A minibinder against a FAD-binding PCMH-type domain

An exposed strand beside a patch of greasy side chains poses a double problem for a binding partner. The strand's backbone needs hydrogen-bond partners in precise positions, while the side chains need a nonpolar surface of matching shape. Such a site lay on the target studied here, a bacterial FAD-binding PCMH-type domain-containing protein. All structures and binding outcomes below were computed, and none was measured.

Target sequence: MPCNKRAPGSGCAALQGFNRMHAVLGASETCIAVHPSDMAVAMAALDAQIETTLPDGTTRTIAIGDLRRLPSATPHVETALGHGEMITAVTLPPPPPGRQLYRKVRDRASYAFVLVSVATVVETSGDRIRSARIAIGGVAPKPWRPREAEYVLAGAAAADAAFSGAETALAGAVGRGGNDFKIPLAKRTLRQTLAAAAEGA

Starting minibinder, 78 residues: DDDDDDDDERIGSAKEFAFYGNDGKPLPVKLEVRRNPEDGSLTRVIRFVGSASDDDLKKLLKSPSEEALALLRFFFNN

The binder's third strand initially ran along the target's strand, with binder R44, I46, F48 and the loop residue A52 making backbone hydrogen bonds to target L92, V90, T88 and I87, respectively. Two binder helices covered the neighboring hydrophobic surface. Each step applied one or more swaps to the working design, the best so far, and was judged against it.

Step 1 was L42V+E67P. Binder L42, on the third strand, grazed target P93 and P94, while E67, in the second helix, had no lasting partner. The pair was predicted to destabilize the complex and was dropped. The binder shifted, bringing its T43 against those prolines. Proline may have disturbed the helix, although this step could not separate the swaps.

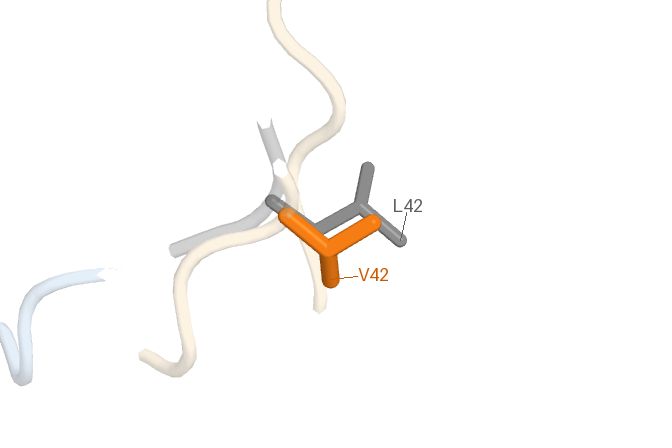
L42V is shown with the old side chain gray and the new one orange; target residues, blue in close-ups, are too distant to appear here. These views use one predicted model apiece and draw its polar contacts as dashes; the discussion ignores those that don't recur across predictions.

Step 2, S51V+A68I+L72V, changed a loop serine resting on target M86 and two second-helix residues at target M39, which A68 skimmed and L72 pressed against. The variant was expected to be a far weaker binder and was discarded. It could not be placed reliably on the target, so contacts offered no explanation. All three new residues were beta-branched, a shape that helices and some turns accommodate poorly.

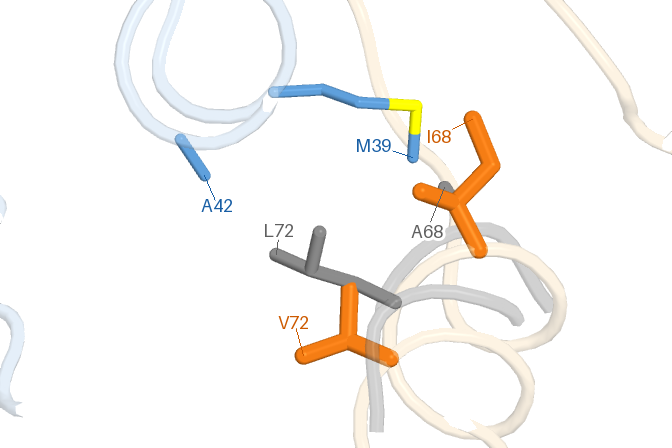
L72V and A68I are overlaid on the earlier design's pose, beside target M39 and A42.

Step 3 made V45I+F48Y on the pairing strand, where V45 lay against target T91 and F48 against target I87 through V90. These swaps were predicted to destabilize the complex greatly and were not kept. No dependable binding arrangement emerged. Burying tyrosine's hydroxyl among nonpolar groups could have been costly, but the bulkier isoleucine might also have contributed.

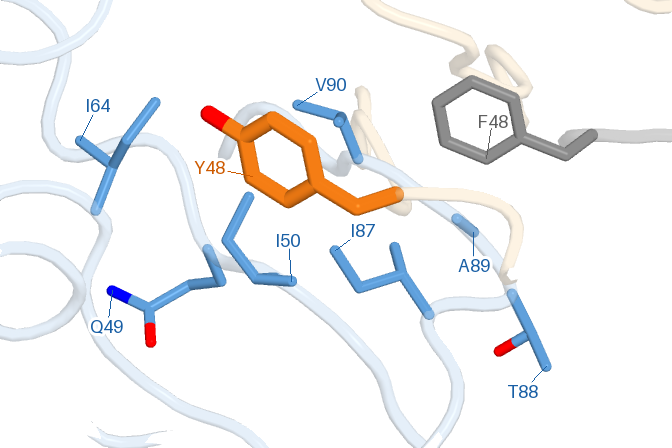
F48Y is overlaid on the earlier design's pose, among target I50, I64 and I87 through V90.

In step 4, R44K+P64N, the strand arginine had been bonded through its backbone to target L92, and the loop proline had made no regular contact. The result was expected to be a stronger binder and became the working design. K44 kept the backbone bond, and N64 brushed target S37 and D38. Binder K58 also reached target R68, and binder F75 reached target M43. A more flexible loop may have let the helices settle, though neither swap was tested alone.

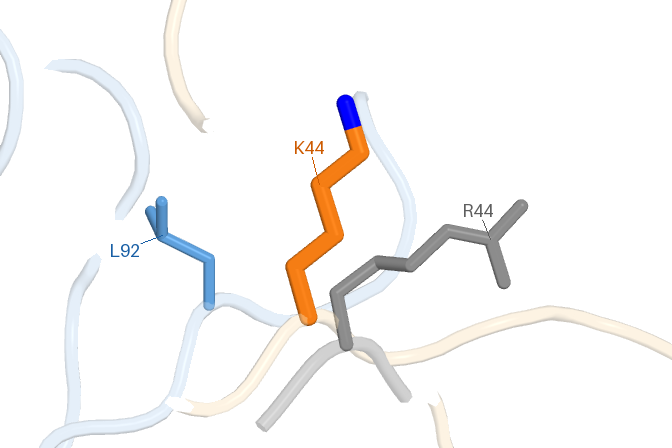
R44K is shown beside target L92.

Step 5 introduced L57F in the first helix, where leucine touched target I50, L67 and I87. This single swap was predicted to stabilize the complex and was carried forward. Phenylalanine kept those partners and added target M43, I64 and V90, while binder F48 gave up V90 and binder L61 gave up I64. The larger ring probably filled the hydrophobic hollow more completely, taking over some surface from its neighbors.

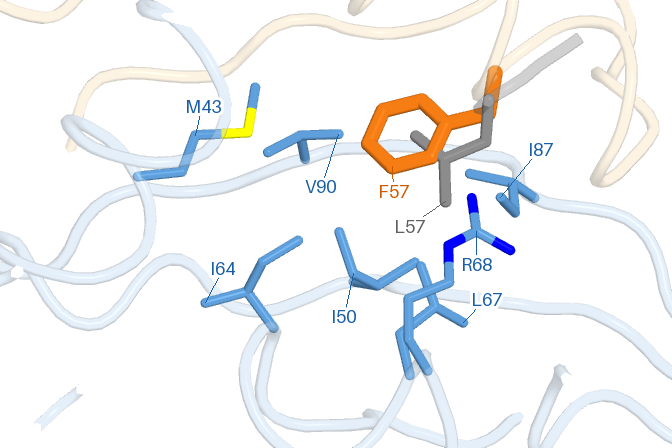
L57F is shown among target M43, I50, I64, L67, I87 and V90.

Step 6 tried A68S+F75M in the second helix. A68 lay at the edge of target M39, and F75 sat against target M43, V90 and L92. A stronger binder was expected, and both swaps were retained. S68 remained peripheral, whereas M75 exchanged target V90 for M39, and binder I46 closed onto V90. Flexible methionine may have fitted this space better than a rigid ring, but its effect was not isolated.

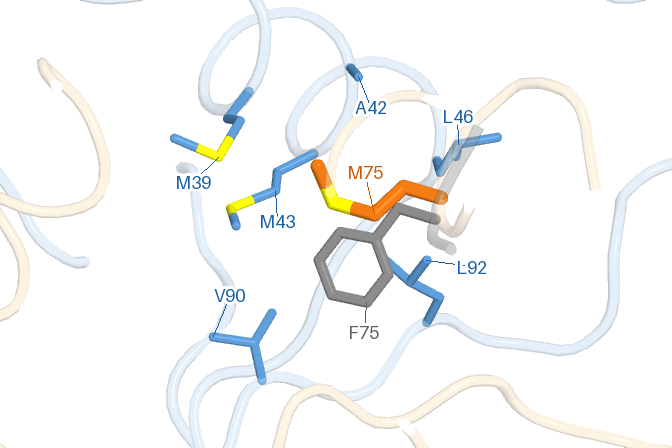
F75M is shown with target M39, M43, V90 and L92.

Step 7 was L60F+K62F+F76L. In the first helix, L60 by now touched target M39 and K62 had no consistent partner; the loop residue F76 spread across target A42, L46, Q100 through Y102, A119 and V121. Together the swaps were predicted to stabilize the complex, and they joined the working design. F60 stayed on target M39, F62 found target S37, and L76 retained only target A42. The new contact may have helped, but with so much lost at position 76, contacts alone did not explain the gain.

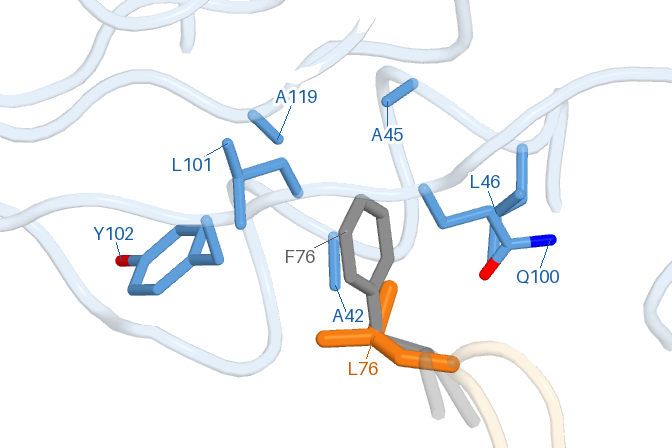
F76L is shown near target A42, L46, Q100, Y102 and A119.

Step 8 combined F48P+D54P+L69E. F48 touched target I87 and bonded to the T88 backbone, D54 in the first helix formed a salt bridge with target R68, and L69 in the second helix lay off the interface. The combination was predicted to destabilize the complex severely and was rejected. The binder moved, losing that bond and salt bridge as well as the bond from its A52 to target I87. Proline has no amide hydrogen to donate, which probably helped to unzip this end of the strand pairing.

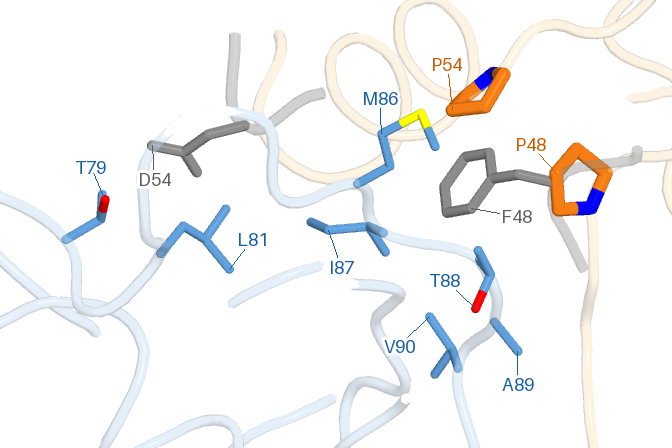
F48P and D54P are shown with target L81 and M86 through V90.

Step 9 paired L42V+K59E. L42 lightly met target P93 through P95, and K59 in the first helix had no fixed partner. Predicted stability was essentially unchanged, so the working design stood. Valine made the same glancing contacts and glutamate stayed free, although binder V45 slipped off target T91. Both swapped positions seemed too peripheral to matter much.

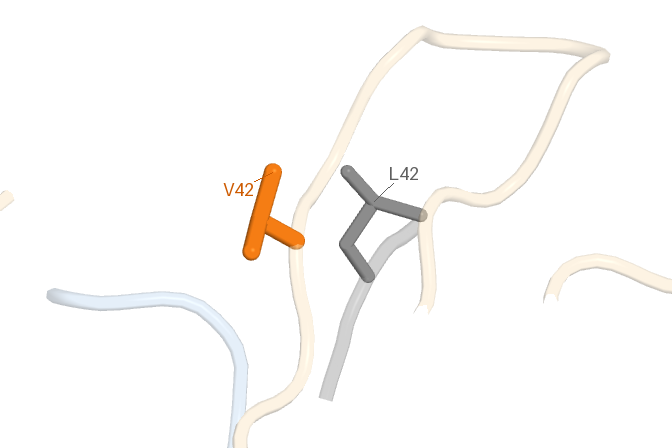
L42V is shown with no target residue near enough to draw.

Step 10, F48L+L72A, replaced the ring beside target I87 and T88 and a leucine now resting on target D38. A far weaker binder was expected, and the pair was set aside. L48 kept the backbone bond to target T88 but lost I87, and the shifted binder also lost its A52 bond. The ring may therefore have helped hold the strand in place, though the smaller residue at 72 could have shared the blame.

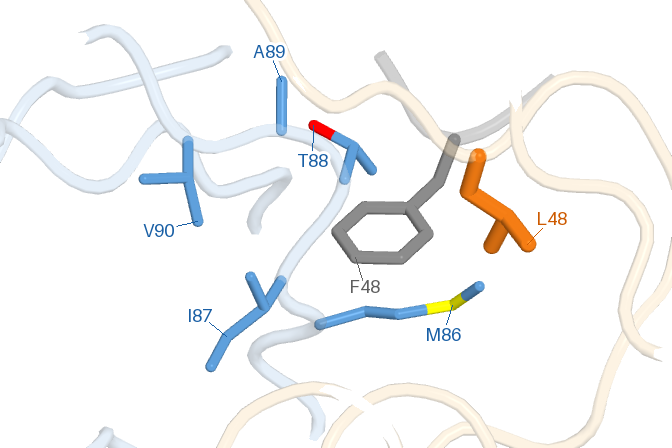
F48L is shown along target M86 through V90.

Step 11 made S51L, at the loop serine lying against target M86. The swap was predicted to destabilize the complex and was not adopted. Leucine kept M86 and added target T88, so the contacts did not account for the loss. The loop may have needed a small or polar residue to hold its shape, which would also fit the result with valine in step 2.

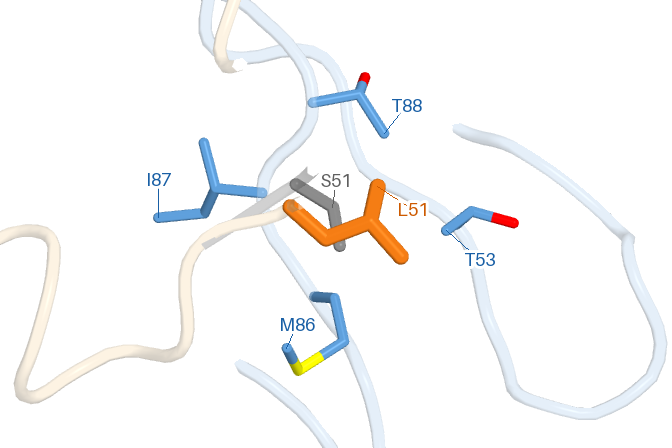
S51L is shown with target T53, M86, I87 and T88.

Step 12, E9K+F48P, changed a loop glutamate away from the interface and the phenylalanine at target I87 and T88. This variant was expected to be a weaker binder and was dropped. The binder shifted and lost the backbone bonds from its positions 48 and 52, while its D54 made a new hydrogen bond to the target I87 backbone. That substitute may explain why the penalty was smaller than in step 8, where D54 had also been replaced.

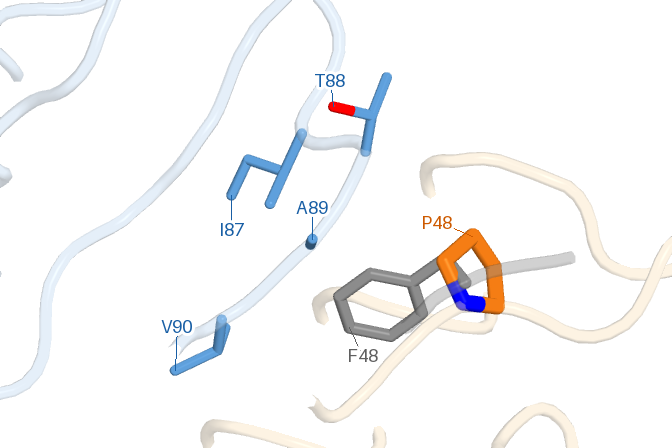
F48P is shown opposite target I87 through V90.

Step 13 tested L42V alone, at the fringe of target P93 through P95. The variant was expected to be neither a stronger nor a weaker binder and was not kept. The light contacts persisted, and binder V45 again left target T91. This tolerance pointed to E67P as the likelier cause of the loss in step 1, although the working design had since changed.

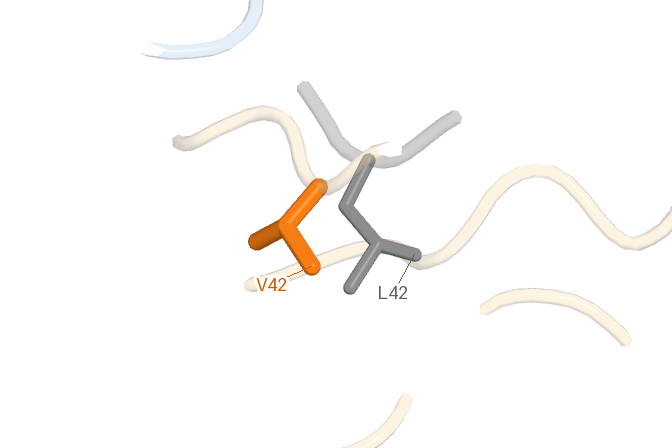
L42V is shown without target residues, none being close enough.

Step 14 applied D6P+L69E to residues in the N-terminal loop and second helix, neither of which regularly met the target. The complex was predicted to be about as stable as before, and the working design stayed. Neither new residue found a partner, suggesting that L69E had contributed little to the loss in step 8.

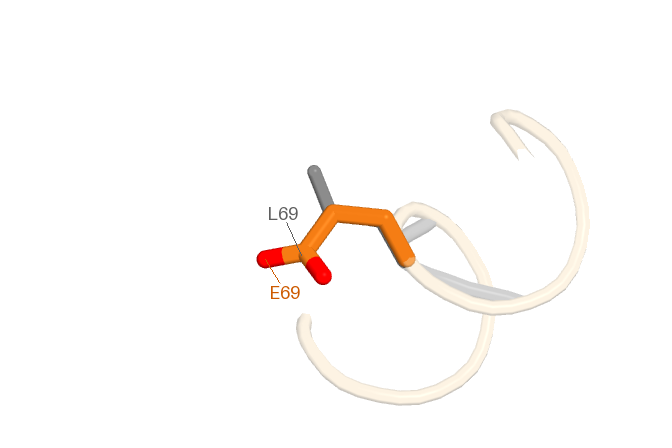
L69E is shown with no target residue within drawing range.

In step 15, V45M+F60Y, the strand valine had rested on target T91 and the helix phenylalanine on target M39. The swaps were predicted to destabilize the complex greatly and were discarded. M45 lay against target A89 instead, while Y60 stayed on M39. Losing T91 had been tolerated in steps 9 and 13, so methionine's lower preference for strands or tyrosine's added hydroxyl seemed likelier causes.

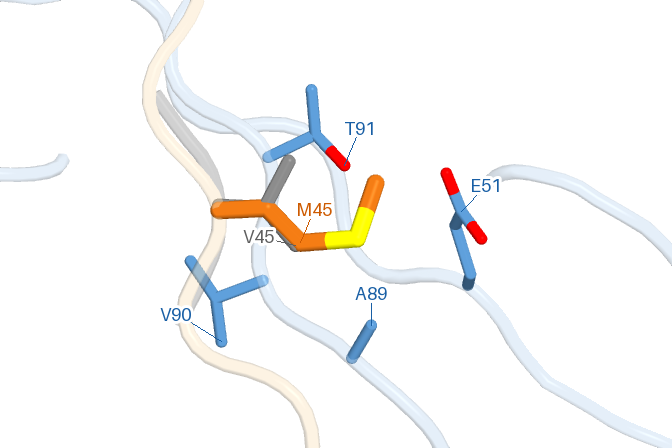
V45M is shown with target E51, A89, V90 and T91.

Step 16 isolated L72A, at the helix leucine touching target D38. A weaker binder was expected, so leucine stayed. Alanine still reached D38, but binder L61 lost target M43 and binder F62 lost target S37, despite some gains elsewhere. Leucine probably helped to seat the helices. The larger loss in step 10 implied that F48L had carried its own cost.

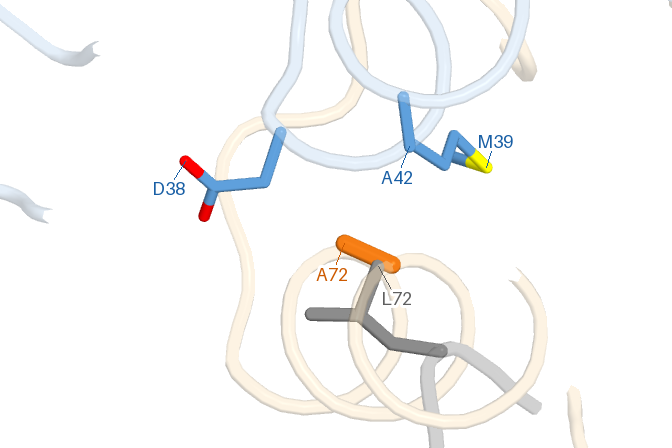
L72A is shown beside target D38, M39 and A42.

Step 17 was T43S+K44M+L76S. On the strand, T43 grazed target T91, L92 and P94 and K44 bonded to L92; in the loop, L76 touched target A42. The set was predicted to destabilize the complex sharply and was rejected. S43 remained marginal and M44 kept the backbone bond, but S76 left target A42, and binder F57 and L61 lost target I64 and M43, respectively. Loss of nonpolar cover at 76 was a plausible cause, though not an isolated one.

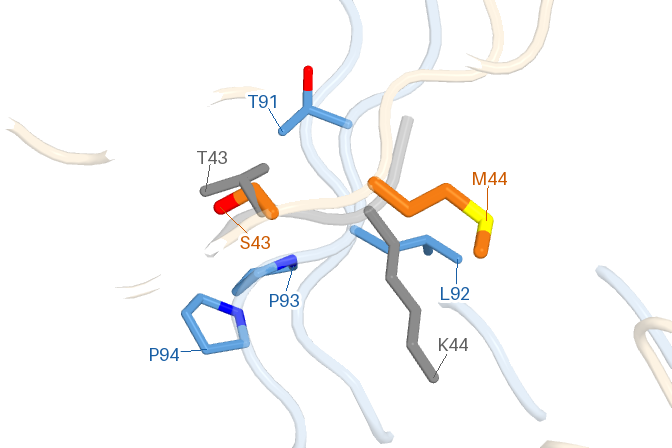
K44M and T43S are shown along target T91 through P94.

The best design overall came from step 7 and carried R44K+L57F+L60F+K62F+P64N+A68S+F75M+F76L. It was expected to be a far stronger binder than the start, and its interface was modelled with confidence.

Final sequence: DDDDDDDDERIGSAKEFAFYGNDGKPLPVKLEVRRNPEDGSLTKVIRFVGSASDDDFKKFLFSNSEESLALLRFMLNN

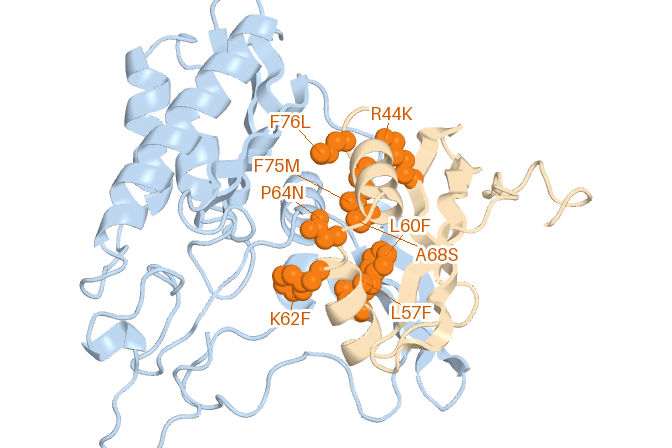
The whole final complex is shown with the target pale blue, the binder pale orange and the side chains that differ from the start as orange spheres.

Against this target, the predictions favored an intact backbone pairing from binder positions 44, 46, 48 and 52 to target L92, V90, T88 and I87, with phenylalanine at 48 and a small serine at 51. Beside it they favored an aromatic ring at binder 57, in the hollow lined by target I50, I64, L67, I87 and V90, and leucine at binder 72. Nonpolar binder F60, L61, F62, M75 and L76 covered the target from S37 to M43, although the swaps there were supported only in groups. Salt bridges from binder R34, D54 and K58 to target E51, R68 and E78 edged the site.

The predictions tolerated the swaps tried at binder 6, 42, 59 and 69. They disfavored enlarging 51 or trimming 72, as well as combinations that replaced F48, put proline in a helix, lengthened V45 or placed a hydroxyl at 60 or 76. Added bulk was favored most clearly where a hydrophobic hollow could receive it and the strand pairing stayed undisturbed.